The binder covers a surface of the probable Fe(2+)-trafficking protein of Pseudomonadota where helices meet a proline-rich loop and a second loop bearing a methionine. Nonpolar side chains mix here with threonines, amides and several charged residues.

Target sequence: MSRTVFCRKHQQELEGLERPPFPGPAGEDVFNNISRQAWDEWTAHQTRLINEKRLNTMDKEARKYLTEQRTKFLSGDDYDKAEGYVPEKN

The binder is a nanobody (VHH) with the starting sequence: QVQLQESGGGLVQAGGSLRLSCAASGGIFRLYDMAWFRQAPGKAREFAAGISGADGSTDYEDSVKGRFTISRDNAKNTMYLQMNSLKPEDTAVYYCAAGTSIDTPDLGYEGAYNYWGKGTQVTVSS

Here is the predicted structure of the unmutated complex.
Amino acid sequence: MSRTVFCRKHQQELEGLERPPFPGPAGEDVFNNISRQAWDEWTAHQTRLINEKRLNTMDKEARKYLTEQRTKFLSGDDYDKAEGYVPEKN
Amino acid sequence: QVQLQESGGGLVQAGGSLRLSCAASGGIFRLYDMAWFRQAPGKAREFAAGISGADGSTDYEDSVKGRFTISRDNAKNTMYLQMNSLKPEDTAVYYCAAGTSIDTPDLGYEGAYNYWGKGTQVTVSS
């Protein structure tokens, strides 16, 4: 699918996702406002955070932490860094 | 990035068995929810079986329950799909998929999977 969205993270028109990455209003927000590029960058970052902090994704505190980090990452706010990733803003 | 490579597809007669493998690289395998999706000619891709990275729980599409078994070997970074009692209706390209599902435990939601293999053809002759 070749739809485009105005990506909130990168502040330009870019290829969007084919469908919401998860159901509900937050998934719809990503679908409408976040590019495939930004989403892929986030999912790679999320995997690094889980690995480096040894998070158990069944744990409520871990899920809360990751959800907060996703919001910060996709909006361009300060977020926790992972080994091997350096955001441009720093 | 996670890379996924399927193998084990082929031609088999109805009633036969096949075992598909999905080798994963480039990430922490035990952290991913993984699934098999399949696409028959002219049809939408559909969920067949999934296995949770968090607790190893499994889910199956109703038409394959009792015939297909999904499993994973974290030491080998490989997921398997054992397909028994195969029917012509099982003919499809089978895709391996992986993702992290912190927002929903629904293994059958295609949108939750970020990484996909190229697929392996399974053909069941009558």

Residues are numbered sequentially along each chain, without an antibody numbering scheme. All structures and mutational effects come from computation, with no experimental measurement. Initially, the binder's CDR1 lies against target Thr47, Ile50 and Asn51, CDR2 meets Met58, and CDR3 spans the helices and the loop from Arg19 to Pro23. Each step mutates the parent, meaning the best design so far.

The first step combines Ile102Val and Tyr109Leu in CDR3 and scores below the parent. Binder Ile102 originally rests against target Thr57 and Leu66, while Tyr109 hydrogen-bonds to the backbone of target Pro20 and covers Pro21, Phe22 and Pro23. The variant cannot be placed reliably. Smaller side chains and the missing hydroxyl may be responsible, but the two mutations cannot be separated.

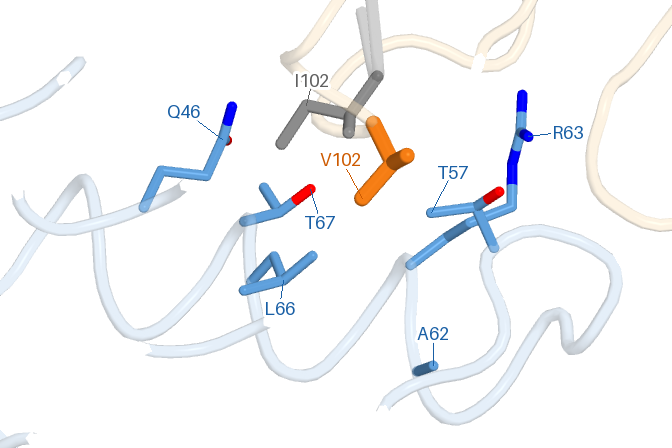
Ile102Val near target Thr57 and Leu66, with the old side chain gray, the new one orange and target residues blue. Here and below, any dashes link polar atoms that lie close in one sampled model; only those that persist from model to model count as bonds in the text.

Leu31Thr in CDR1 with Asn114Gly in CDR3 underperforms in silico. In the parent, Leu31 contacts target Ile50 and Asn51, and Asn114 contacts target Thr43. Both mutations reduce the surface available for packing, a possible cause that stays uncertain because no dependable model of the complex emerges.

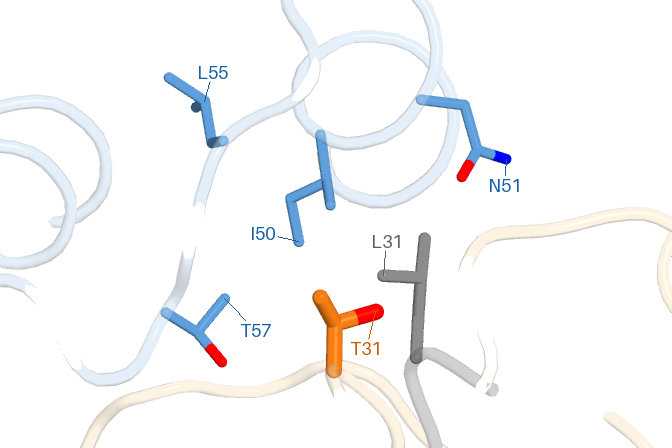
Leu31Thr beside target Ile50 and Asn51.

Pairing Leu31Trp with Glu110Tyr in CDR3 scores level with the parent, which is retained. The tryptophan meets target Asn56 instead of Ile50 and Asn51. The tyrosine lies against target Arg19, giving up the glutamate's salt bridge, and binder Ala112 gains a backbone-to-backbone hydrogen bond with target Pro21. These gains and losses may cancel.

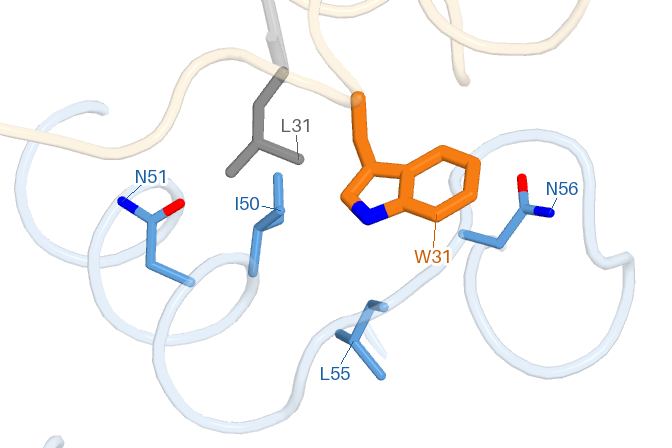
Leu31Trp with target Ile50, Asn51 and Asn56.

Ile28Leu in CDR1, together with Thr100Asn and Pro105Asp in CDR3, is expected to enhance affinity greatly, and this variant becomes the parent. Leu28 reaches target Thr47 as well as Asn51, and position 100 still hydrogen-bonds to target Gln46, now through its backbone. Whereas Pro105 has no stable partner, Asp105 forms a salt bridge with target Arg63. Binder Asn114 also gains a hydrogen bond to target Asp40. The new charge pair is a plausible contributor, although the gain belongs to the three mutations jointly.

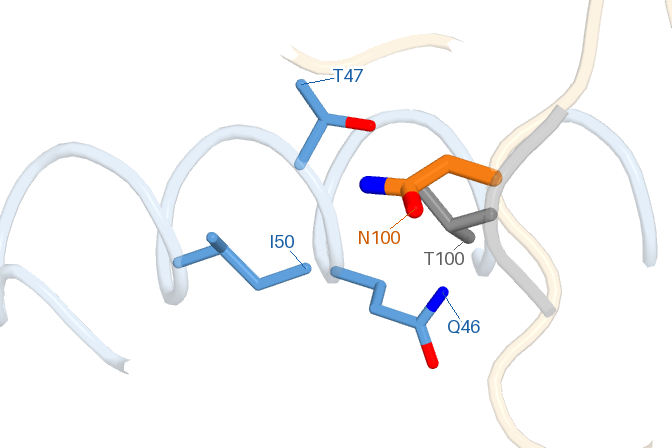
Thr100Asn among target Gln46, Thr47 and Ile50.

The reversion Leu28Ile, made with Leu31Ile, scores above the parent, and both are carried forward. Before and after, both positions touch target Thr47 and Asn51, and position 31 also touches Ile50. The unchanged partners do not explain the gain; the β-branched isoleucines may simply fit this helix more closely.

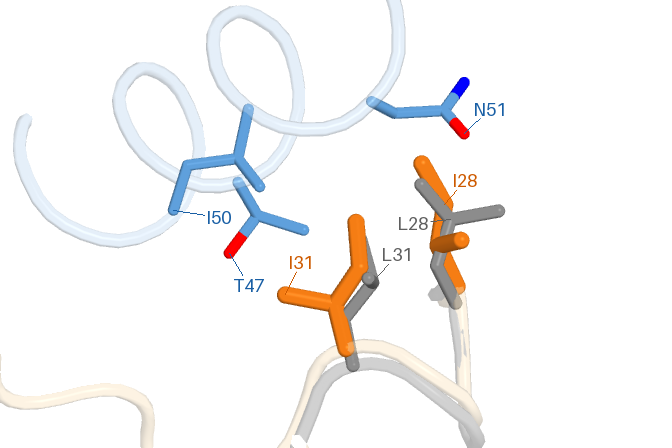
Leu31Ile and Leu28Ile against target Thr47, Ile50 and Asn51.

Arg30Tyr in CDR1 is computed to be neutral and is not adopted. Either side chain hydrogen-bonds to target Asn51, suggesting that this contact needs no positive charge.

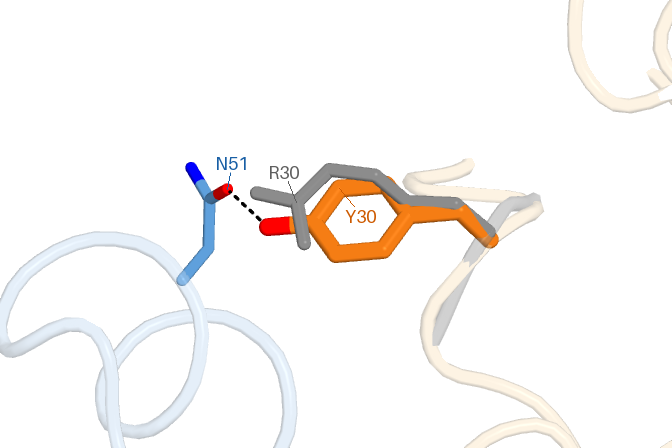
Arg30Tyr beside target Asn51.

Gly111Trp with Asn114Leu, both in CDR3, scores far below the parent. Gly111 only grazes target Arg19, Pro20 and Pro21, while Asn114 hydrogen-bonds to target Asp40 and Thr43. The variant has no trustworthy pose. Leucine cannot make those side-chain hydrogen bonds, and tryptophan may crowd the loop, so either could contribute.

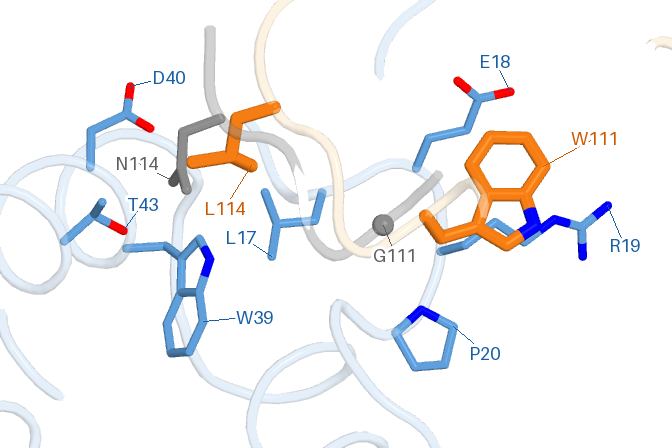
Gly111Trp and Asn114Leu near target Arg19, Pro20, Asp40 and Thr43.

The CDR3 pair Thr104Pro and Asn114Arg is computed to be strongly unfavorable. Pro104 settles against target Phe22, where threonine only brushes Phe22 and Pro23. Arg114 exchanges the asparagine's hydrogen bonds for a salt bridge with target Asp40 and contact with Trp39, but approaches the positive charge of target Arg36. Binder Glu110 also loses its packing against target Arg19. Repulsion, or the backbone restriction imposed by proline, may outweigh the new contacts.

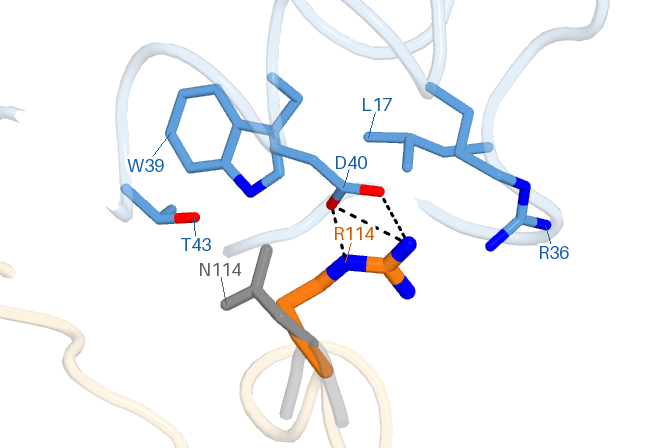
Asn114Arg among target Arg36, Trp39, Asp40 and Thr43.

Arg30Tyr, now accompanied by Ser52Arg in CDR2, outperforms the parent in silico, and both mutations are kept. Position 30 preserves its hydrogen bond to target Asn51. Ser52 has no lasting contact, whereas the longer arginine lies against target Met58. Since Arg30Tyr alone is neutral in the same parent, the added reach at position 52 probably supplies the gain.

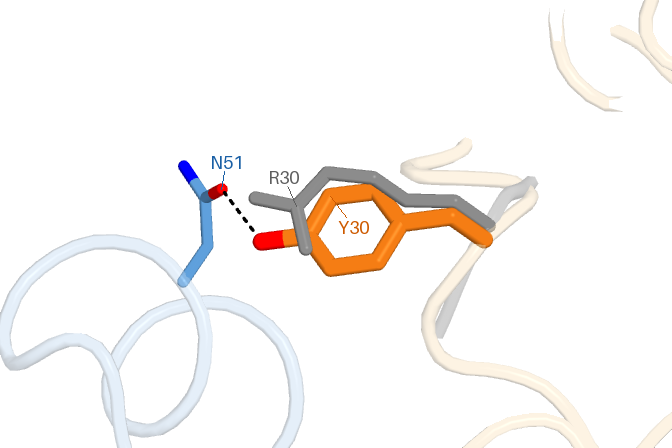
Arg30Tyr with target Asn51.

Gly111Leu on its own is expected to reduce affinity sharply. Leucine makes firmer contact with target Arg19 than glycine does, but binder Tyr109 loses its packing against target Pro20, as does binder Glu110 against Arg19. Binder Asn100 also loses a hydrogen bond to the backbone of target Thr43. Glycine's small size or backbone freedom seems to let the rest of CDR3 seat properly.

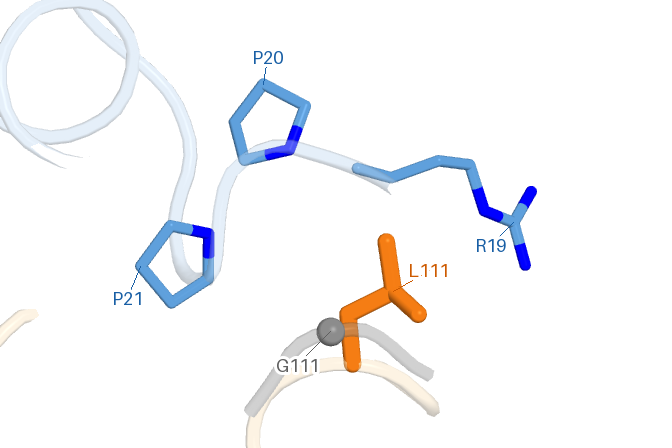
Gly111Leu beside target Arg19, Pro20 and Pro21.

With Asp106Asn in CDR3, the design scores about the same, and the parent stands. Neither residue engages the target consistently, which fits the indifference to removing this charge.

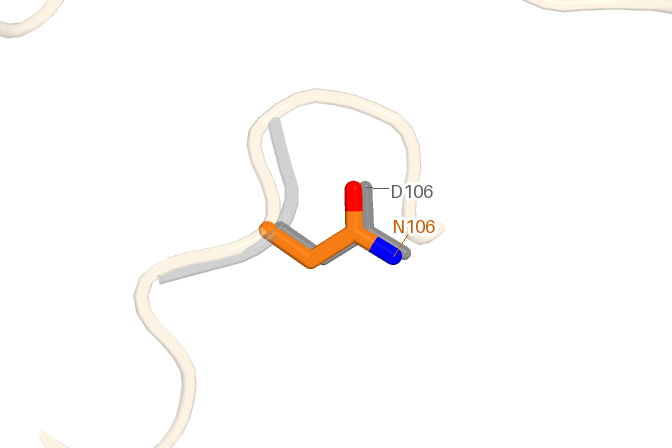
Asp106Asn, with no target residue near enough to draw.

Ile102His is computed to be unfavorable. Isoleucine sits against target Thr57, Arg63 and Leu66; histidine keeps the latter two, loses Thr57 and adds hydrogen bonds to target Gln46 and Thr67. The site appears to prefer aliphatic packing, perhaps because the new bonds do not repay the cost of removing water from a polar ring.

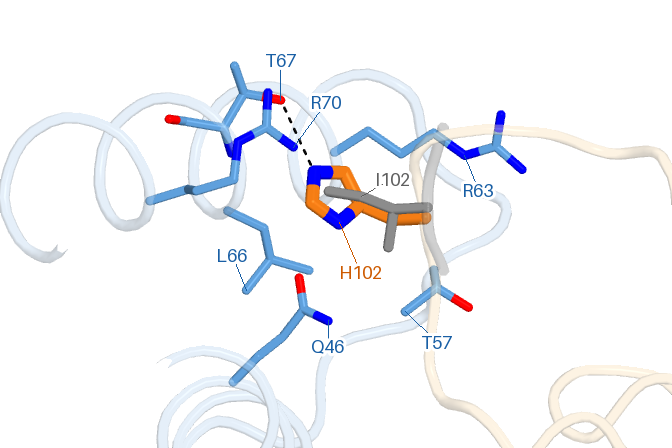
Ile102His among target Gln46, Thr57, Arg63, Leu66 and Thr67.

The reversion Tyr30Arg leaves predicted affinity essentially unchanged, so tyrosine stays. The hydrogen bond to target Asn51 again persists, and the result supports crediting the earlier paired gain to binder Arg52.

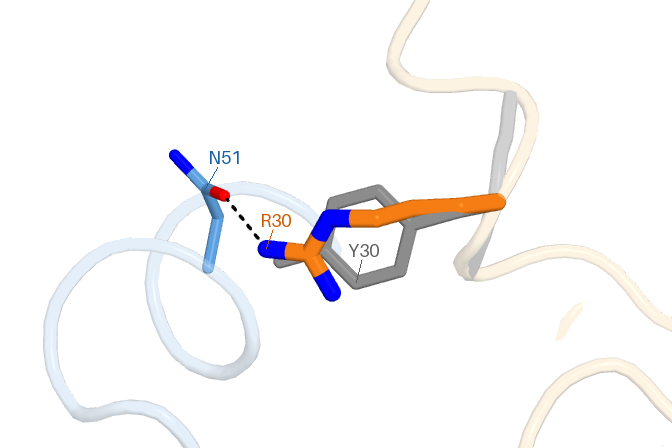
Tyr30Arg next to target Asn51.

Tyr32Gln in CDR1 scores on a par with the parent and is set aside. Glutamine turns a marginal contact with target Thr47 into a hydrogen bond, which may be worth little more than the bonds to water that it displaces.

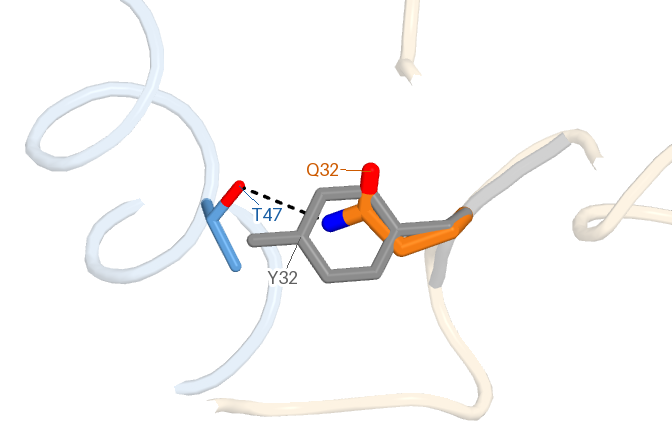
Tyr32Gln beside target Thr47.

Combining Tyr32Arg with Gly111Glu underperforms severely in silico. In the parent, Tyr32 lightly touches target Thr47, and Gly111 skims target Arg19 to Pro21. The variant's placement is too uncertain to assign contacts. The outcome agrees with a need for glycine at position 111, although the arginine may share responsibility.

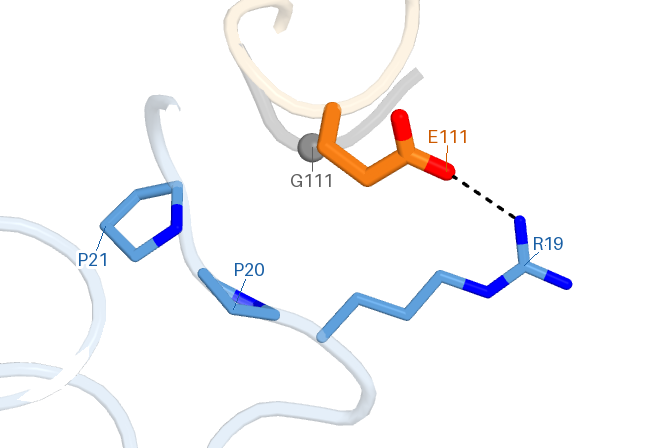
Gly111Glu near target Arg19, Pro20 and Pro21.

Thr104Ser with Tyr109His scores far below the parent. Position 104 remains in glancing contact with target Pro23. His109, however, loses the tyrosine's hydrogen bond to the target Pro20 backbone and only skims the stretch from Pro20 to Pro23 that tyrosine covers. Aromatic rings stack well against prolines, so the smaller, shorter-reaching ring is the likelier cause, though it is not tested alone.

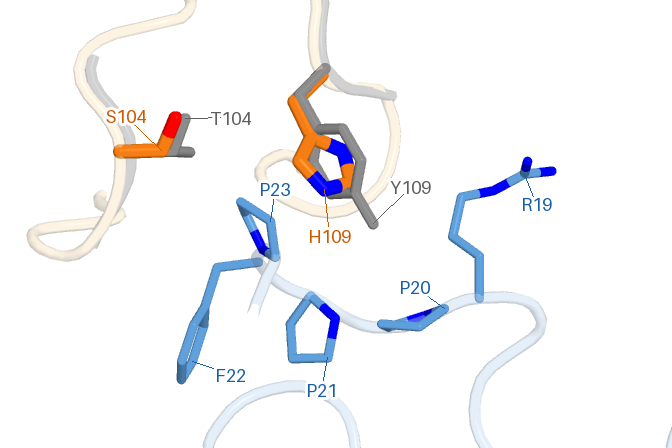
Tyr109His and Thr104Ser along target Arg19 to Pro23.

Asn100Leu is expected to enhance affinity and is adopted. The asparagine hydrogen-bonds to target Gln46, Thr47 and the backbone of Thr43; leucine gives these up and rests against Gln46. Elsewhere, binder Ile28 gains contact with target Arg48, and binder Ile102 with target Thr67. A nonpolar side chain may be cheaper to bury here and may let its neighbors settle closer to the helices.

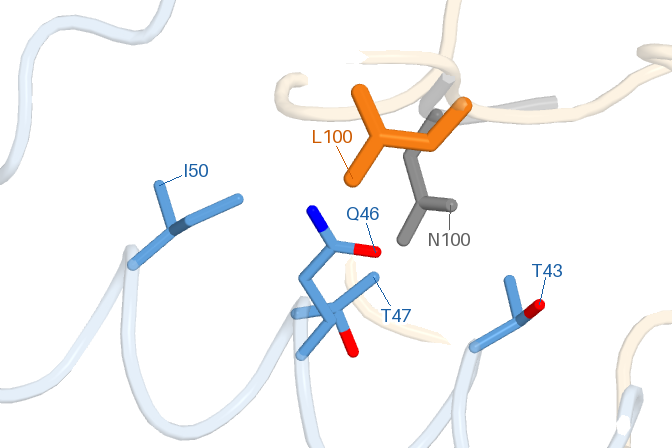
Asn100Leu among target Thr43, Gln46, Thr47 and Ile50.

This last variant is the best overall, scoring far above the starting design with a confidently predicted interface. It carries Arg30Tyr, Leu31Ile, Ser52Arg, Thr100Leu and Pro105Asp.

Final sequence: QVQLQESGGGLVQAGGSLRLSCAASGGIFYIYDMAWFRQAPGKAREFAAGIRGADGSTDYEDSVKGRFTISRDNAKNTMYLQMNSLKPEDTAVYYCAAGLSIDTDDLGYEGAYNYWGKGTQVTVSS

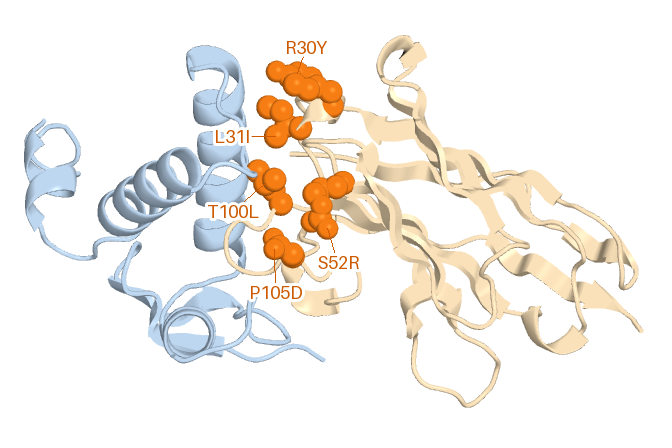
The final complex, with the target pale blue, the binder pale orange and side chains that differ from the start as orange spheres.

Against this target, the predictions favor aliphatic side chains facing the helices: isoleucine at binder positions 28 and 31 around target Thr47 and Asn51, leucine at 100 against Gln46, and isoleucine at 102 beside Leu66. At the loops, they favor binder Tyr109 across the prolines, with its hydrogen bond to the target backbone, and the long Arg52 against target Met58. In the preferred model, the acidic binder residues Asp103, Asp105 and Glu110 pair with target Arg70, Arg63 and Arg19, respectively, while the neutral amide of binder Asn114 bonds to target Asp40 and Thr43.

Binder position 30 accepts arginine or tyrosine, 32 accepts glutamine, and 106 accepts asparagine. The predictions argue against replacing Gly111 or placing histidine at 102 and, on the evidence of paired mutations only, against shrinking Tyr109 or replacing Asn114, where a positive charge would lie close to target Arg36. They give no reason to trade close packing for additional hydrogen bonds.